# Nanobody recognition of a DUF5659 domain

A site that mixes exposed leucines with acidic and basic side chains poses a double problem: a binder must cover the nonpolar surface while replacing the water it strips from nearby charges. The target here, a DUF5659 domain-containing protein from Arcobacteraceae, presents such a site to a 125-residue nanobody. All structures and binding outcomes are computer predictions, not measurements.

Target sequence: MNNKTTHLINILTQLLDGKKLSSIDIRASNSNQYFCTIKNNGIELIEVIKPNLTNRGYHLERRLNLSDDNLKKAKQYLDKLKGIV

Starting nanobody: QVQLVESGGGSVQAGGSLRLSCAASGYTSSIRITGWFRQAPGKEREGVAALNILIGKPYYADSVKGRFTVSLDNAKNTVYLQMNSLKPEDTALYYCAAVTNIYGARLYAGNYAYWGQGTQVTVSA

A model of the two together, with the target as the first chain:
Amino acid sequence: MNNKTTHLINILTQLLDGKKLSSIDIRASNSNQYFCTIKNNGIELIEVIKPNLTNRGYHLERRLNLSDDNLKKAKQYLDKLKGIV
Amino acid sequence: QVQLVESGGGSVQAGGSLRLSCAASGYTSSIRITGWFRQAPGKEREGVAALNILIGKPYYADSVKGRFTVSLDNAKNTVYLQMNSLKPEDTALYYCAAVTNIYGARLYAGNYAYWGQGTQVTVSA
């Protein structure tokens, strides 16, 4: 299992646990790429612009759209990444 | 829309074990989080255990960690609470609960939309 797949599993698990995440919460190079990969797999994220605590710049906070179809897609993708299906 | 029925309660000596069952019916595919709550006479209802069924993650009150285990049988639409090393202070009416979203504190009763009628657990010294 490569680094990208490990990060995707971690992110999806936290999102399916109802957590809000940003690139700041993920300690990996190009962490925004993982959110892009999730969206490219048909999973809808709600993204909210938040100011940084330093009063300089902004970051995106992401959570899952909570529709039944989206939660099903997110779970199916997580299972695929884990090799369950 | 979702109905929950608890079973498996009863009387047991301290140190014993019981397994509670919560059978779900209706729109069960919409359930995301299940929970177990208990209420002793004269006390407030408190969260005991919960399970996020999407990711298989359990949650426990500190007072039951290491003694209680929550699990799911998908084929039977049934959630279990295995209670080991029971103490007299575990005596209560136990409730099964469910909710169709993934938000909120797992052991907070206010986050749950569907409730069973309860099953009595009595632990004698």

Numbering is sequential along each chain rather than by an antibody scheme. Initially, the binder's CDR1 loop faces target Asp68 and Leu71, CDR2 meets Thr13, Leu16, Asp17 and Lys75, and CDR3 covers Leu16 through Gly18 and Leu66. Every swap is in the binder, and each variant is compared with its parent, the best design so far.

## The Asp68 helix and the rim around Asp17

R32Y + P58T replaces CDR1 Arg32, which forms a salt bridge with target Asp68 and rests on Leu71, and CDR2 Pro58, which has no lasting contact. The variant is a better predicted binder and becomes the parent. Tyr32 hydrogen-bonds to Asp68 and still covers Leu71, while Thr58 stays clear. Binder Ser30 gains a bond to Asp68, Leu54 packs against target Lys75 and Tyr103 against Arg63, though Asn52 loses its bond to Asp17. A hydroxyl-bearing ring plausibly suits an acid beside a leucine, but Thr58 may contribute indirectly.

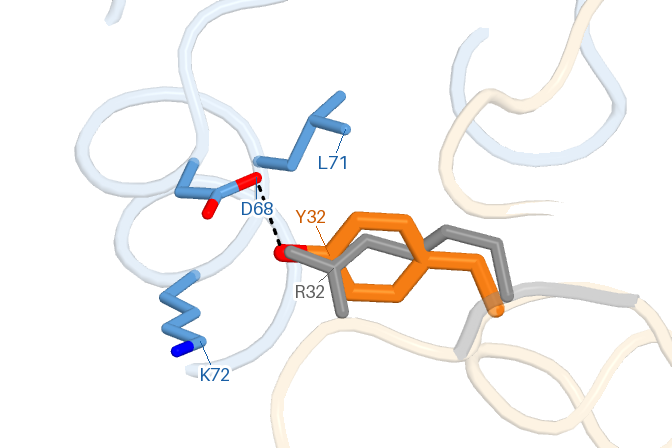
R32Y beside Asp68, Leu71 and Lys72, with the old side chain gray, the new one orange and target residues blue. Throughout, dashed lines are the polar contacts of just the one model drawn; the discussion ignores those that don't recur across predictions.

L54R + R106Y alters CDR2 Leu54, which lies against target Lys75 and bonds to it through the backbone, and CDR3 Arg106, which engages the charge and backbone of Asp17. Predicted binding is far weaker. No reliable complex emerges; an arginine beside Lys75 may be repelled.

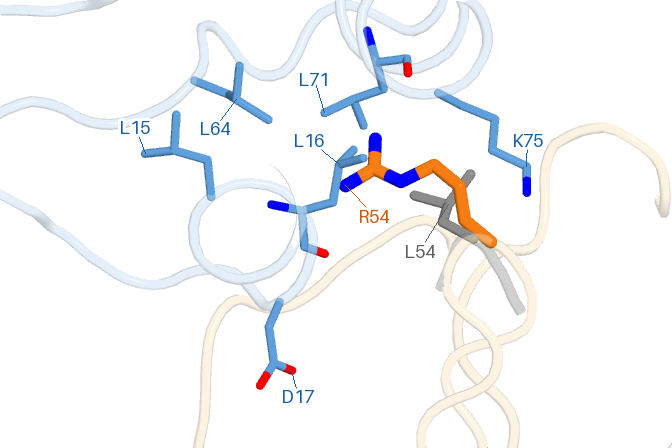
L54R overlaid on the parent's pose near Leu16, Leu71 and Lys75.

Y59K + R106K puts lysines in place of CDR2 Tyr59 and CDR3 Arg106, both hydrogen-bonded to target Asp17. The calculation strongly disfavors the pair. Its placement is uncertain, suggesting that positive charge alone does not satisfy this aspartate.

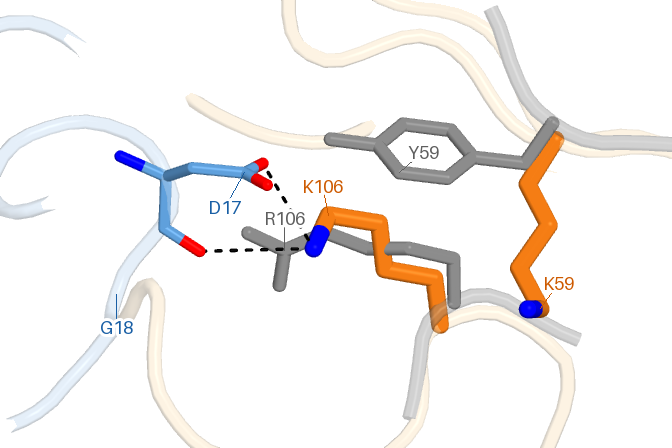
R106K and Y59K with Asp17 and Gly18.

Y59K + Y103D removes the same Tyr59 bond along with CDR3 Tyr103, which covers target Gly18, Arg63 and Leu66 and bonds to the Leu64 backbone. This is a much poorer predicted binder. With no dependable pose, the cost cannot be divided, although Y59K is shared with the previous variant.

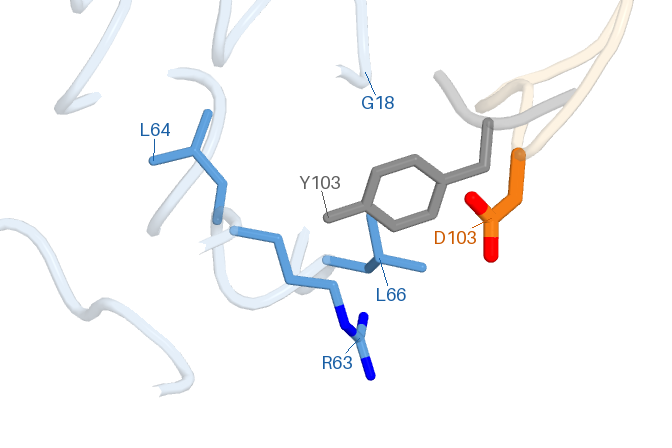
Y103D overlaid on the parent's pose near Gly18, Arg63, Leu64 and Leu66.

## The surface around Leu16 and Leu66

Y32R + I102P undoes the tyrosine facing target Asp68 and Leu71 and replaces CDR3 Ile102, which touches Leu16, Gly18, Leu66 and Leu71. The variant is predicted to bind far more weakly. Arg32 regains its salt bridge and Asn52 its bond to Asp17, but the Ser30 bond and Leu54 packing disappear. Pro102 reaches only Leu66, so reduced nonpolar coverage probably adds to the cost.

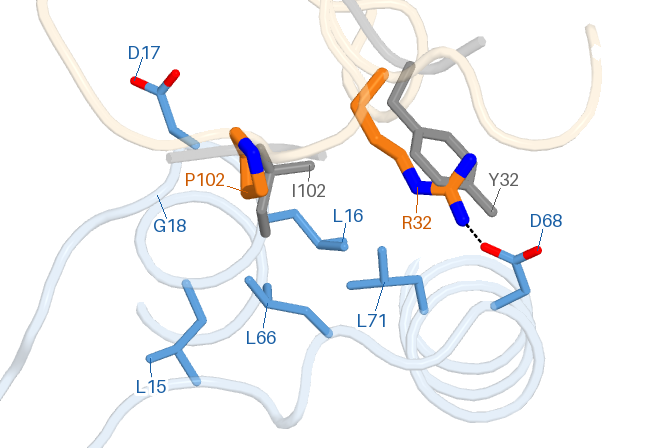
I102P and Y32R near Leu16, Leu66, Asp68 and Leu71.

I55W + Y59R changes CDR2 Ile55, seated on target Thr13, Leu16 and Asp17, and the Asp17 partner Tyr59. The combination is heavily disfavored by the calculation. It finds no convincing pose; tryptophan may be too bulky, or the lost tyrosine may be enough.

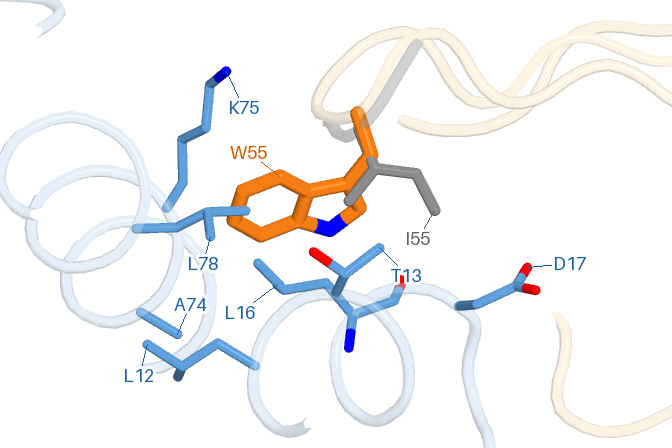
I55W overlaid on the parent's pose near Thr13, Leu16, Asp17 and Leu78.

Y103G + R106P removes Tyr103 from the target patch of Gly18, Arg63, Leu64 and Leu66, and Arg106 from Asp17. The variant is predicted to bind more tightly, and both swaps are carried forward. Gly103 only grazes Leu66, and Pro106 makes no persistent contact. Contacts do not explain the gain, though glycine and proline could favor a more suitable CDR3 shape.

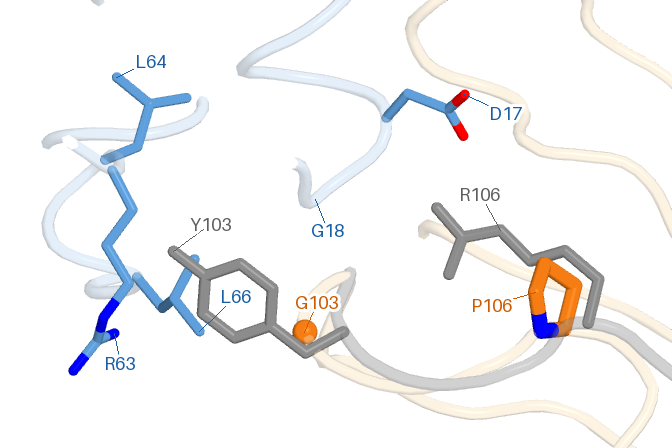
Y103G and R106P with Asp17, Gly18, Arg63, Leu64 and Leu66.

## CDR2 and the neighboring loops

L54F + Y59H exchanges Leu54, against target Lys75, and Tyr59, bonded to Asp17. The result is a far poorer predicted binder. Its binding mode is unresolved; the shorter histidine may fail to reach Asp17, and phenylalanine may fit less well.

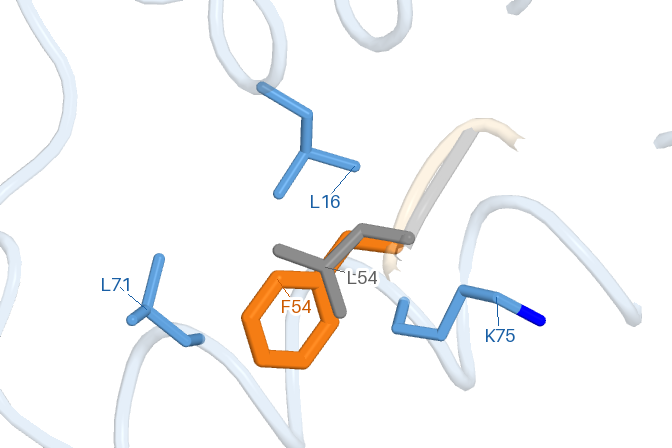
L54F with Leu16, Leu71 and Lys75.

S29G + I55E replaces CDR1 Ser29, which brushes target Lys72, and Ile55, which covers Thr13, Leu16 and Asp17. Predicted binding falls sharply. No credible pose remains, plausibly because glutamate puts a negative charge against a leucine and next to another acid.

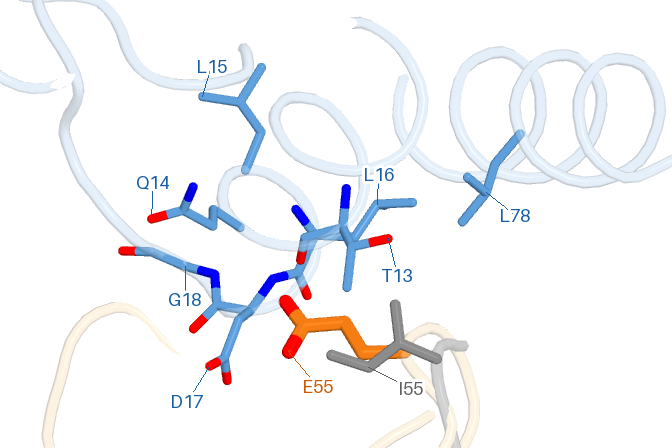
I55E overlaid on the parent's pose near Thr13, Leu16 and Asp17.

I55T + P106K shrinks the same isoleucine and replaces Pro106, which stands off the target. The calculation favors the parent by a wide margin. Thr55 retains Thr13 and Leu16 but not Asp17, while Lys106 bonds to the charge and backbone of Asp17, and Asn52 also bonds to that residue. These polar gains apparently cannot offset reduced packing, the loss of proline's rigidity, or both.

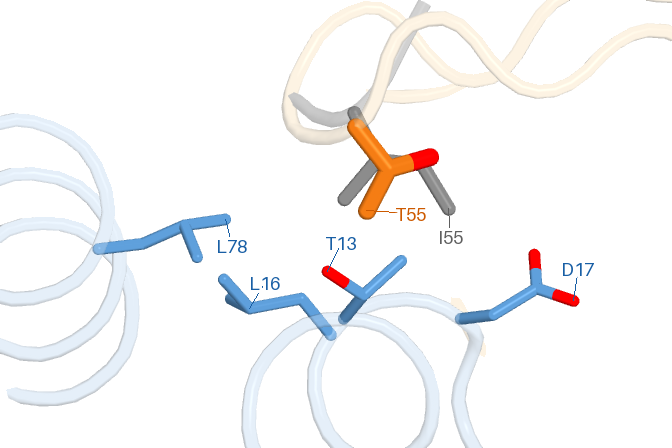
I55T with Thr13, Leu16, Asp17 and Leu78.

S30T + Y59F adds a methyl to CDR1 Ser30, bonded to target Asp68, and takes from Tyr59 the hydroxyl that can bond to Asp17. Binding is predicted to be much weaker. Even these conservative swaps leave no trustworthy pose, consistent with a need for that hydroxyl, although Thr30 may share the cost.

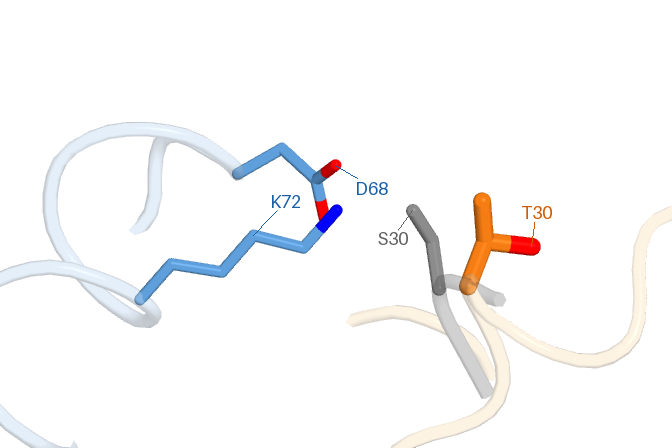
S30T overlaid on the parent's pose near Asp68 and Lys72.

L54F + N101R enlarges Leu54, beside target Lys75, and CDR3 Asn101, which skims Leu66. The pair is strongly disfavored by the calculation. Phe54 keeps the Lys75 contacts and adds Leu71, while Arg101 makes only glancing contact. Binder Lys57 now packs on Asp17 and Tyr32 bonds to the Leu16 backbone, but Ser30 and Tyr32 both release Asp68, and Ile102 leaves Leu16. The added bulk seems to displace existing contacts.

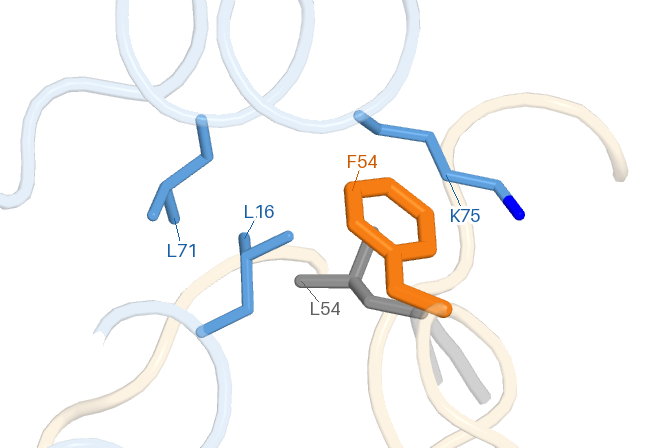
L54F with Leu16, Leu71 and Lys75.

## CDR3 at the Arg63 strand

G103E + A105E introduces acids at Gly103, in marginal contact with target Leu66, and CDR3 Ala105, which has no steady partner. This variant is a better predicted binder and becomes the parent. Glu103 forms a salt bridge with Arg63 and packs against it, Gly18 and Leu66, while Glu105 remains off the target. A close approach of like charges, binder Lys57 and target Lys19, also disappears. Glutamate likely offers both reach and complementary charge, though its effect is not isolated.

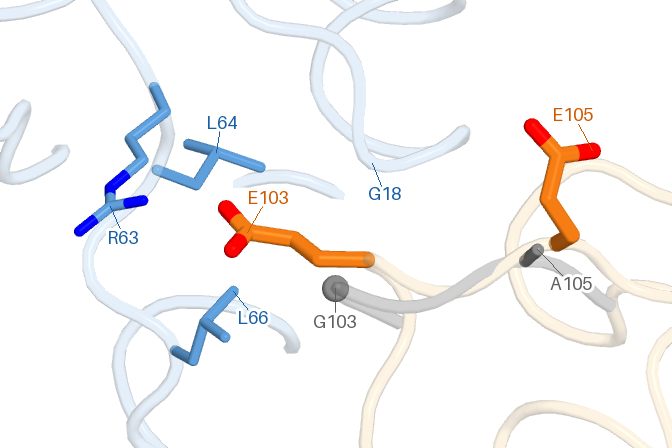
G103E and A105E with Gly18, Arg63, Leu64 and Leu66.

Y32H + I102Y changes Tyr32, on target Asp68 and Leu71, and Ile102, on Leu16, Gly18 and Leu66. The variant is predicted to bind more weakly. His32 keeps Leu71 but trades Asp68 for the Leu16 backbone, and Tyr102 shifts to Asp17 and Gly18. Binder Asn101 and Gly104 gain contacts, but the Ser30 bond and Leu54 packing are lost, and Lys57 again nears target Lys19. The new rings probably match the acid and leucines less well.

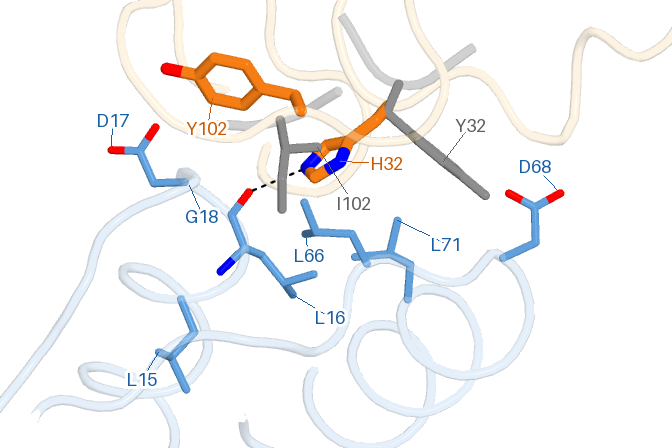
I102Y and Y32H near Leu16, Asp17, Gly18, Leu66, Asp68 and Leu71.

S30T + E103A replaces Ser30, bonded to target Asp68, and Glu103, paired with Arg63. The calculation disfavors the variant. Thr30 now only brushes Asp68, and Ala103 only brushes Leu66. Losing the hydrogen bond, the salt bridge or both could explain the decline.

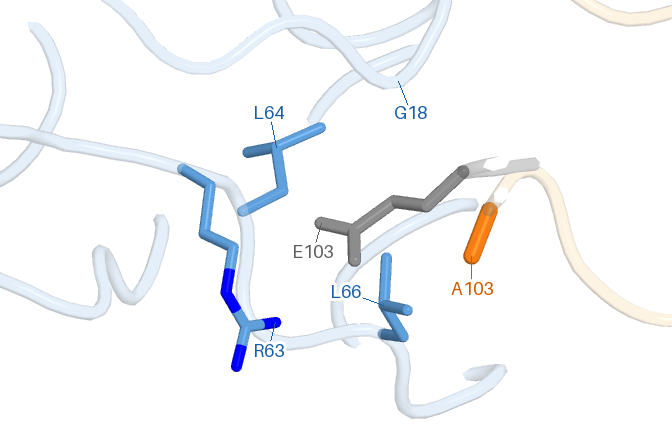
E103A with Gly18, Arg63, Leu64 and Leu66.

## Contacts flanking Leu16 and Asp17

I55R + I102V alters the isoleucines that meet target Leu16 from CDR2 and CDR3. The variant is a much poorer predicted binder. It cannot be placed reliably; a charge at 55 and a shorter side chain at 102 may both weaken the nonpolar contact.

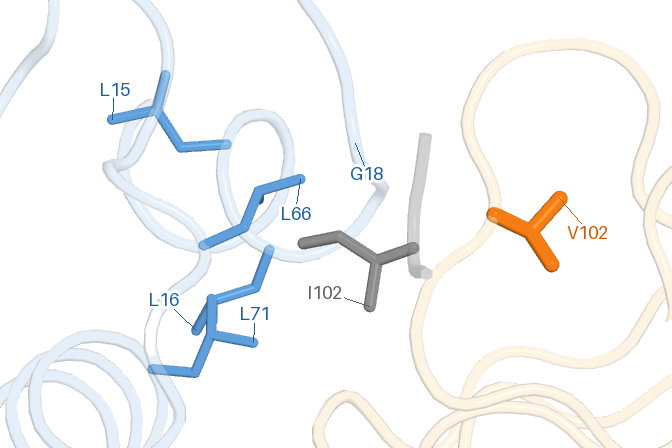
I102V overlaid on the parent's pose near Leu16, Gly18, Leu66 and Leu71.

N52V + L54Y replaces CDR2 Asn52, bonded to the backbone of target Leu16, and Leu54, against Lys75. Far weaker binding is predicted. No well-defined complex forms; valine's side chain cannot hydrogen-bond, and tyrosine may crowd the helix.

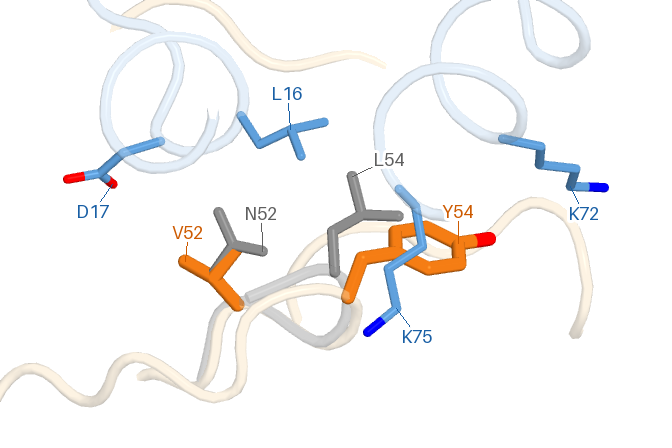
L54Y and N52V overlaid on the parent's pose near Leu16, Asp17 and Lys75.

S30E + K57N swaps Ser30, bonded to target Asp68, and CDR2 Lys57, salt-bridged to Asp17. The calculation disfavors this pair strongly. The pose is again uncertain, plausibly because Glu30 faces a like charge while Asn57 cannot form the salt bridge.

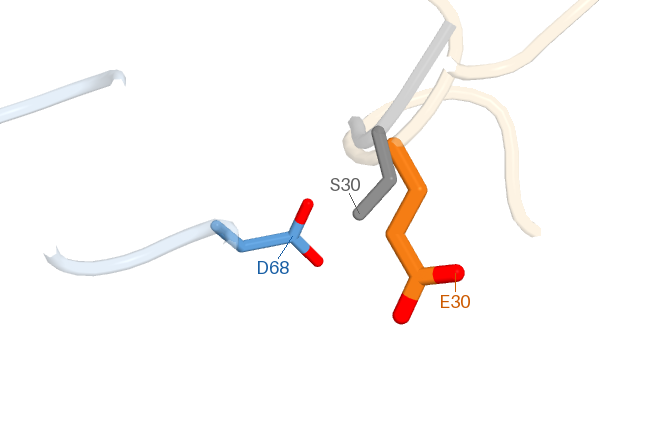
S30E overlaid on the parent's pose near Asp68.

## What the target wants from a binder

The best design carries R32Y + P58T + Y103E + A105E + R106P. It is a far better predicted binder than the start, with a confidently modelled interface.

Final nanobody: QVQLVESGGGSVQAGGSLRLSCAASGYTSSIYITGWFRQAPGKEREGVAALNILIGKTYYADSVKGRFTVSLDNAKNTVYLQMNSLKPEDTALYYCAAVTNIEGEPLYAGNYAYWGQGTQVTVSA

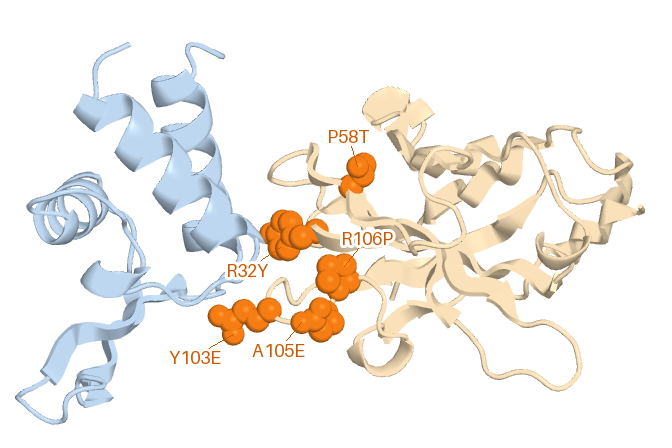
The final complex, with the target pale blue, the binder pale orange and side chains that differ from the start as orange spheres.

The predictions favor a compact aliphatic center, with binder Ile55 and Ile102 covering target Leu16, Ile102 extending to Leu66, and Leu54 against Lys75. Around it, they favor precisely placed polar partners: Ser30 and Tyr32 for Asp68, with the ring on Leu71; Asn52 for the Leu16 backbone; Lys57 and Tyr59 for Asp17; and Glu103 for Arg63. Position 106 needs no direct contact, and proline is accommodated there.

The calculation disfavors variants with charged or aromatic residues at 54 or 55, smaller or bulkier residues at 102, or any tested replacement of Ser30 or Tyr59. Extra salt bridges do not guarantee a predicted gain. Because every variant combines two swaps, these preferences for individual positions remain inferences.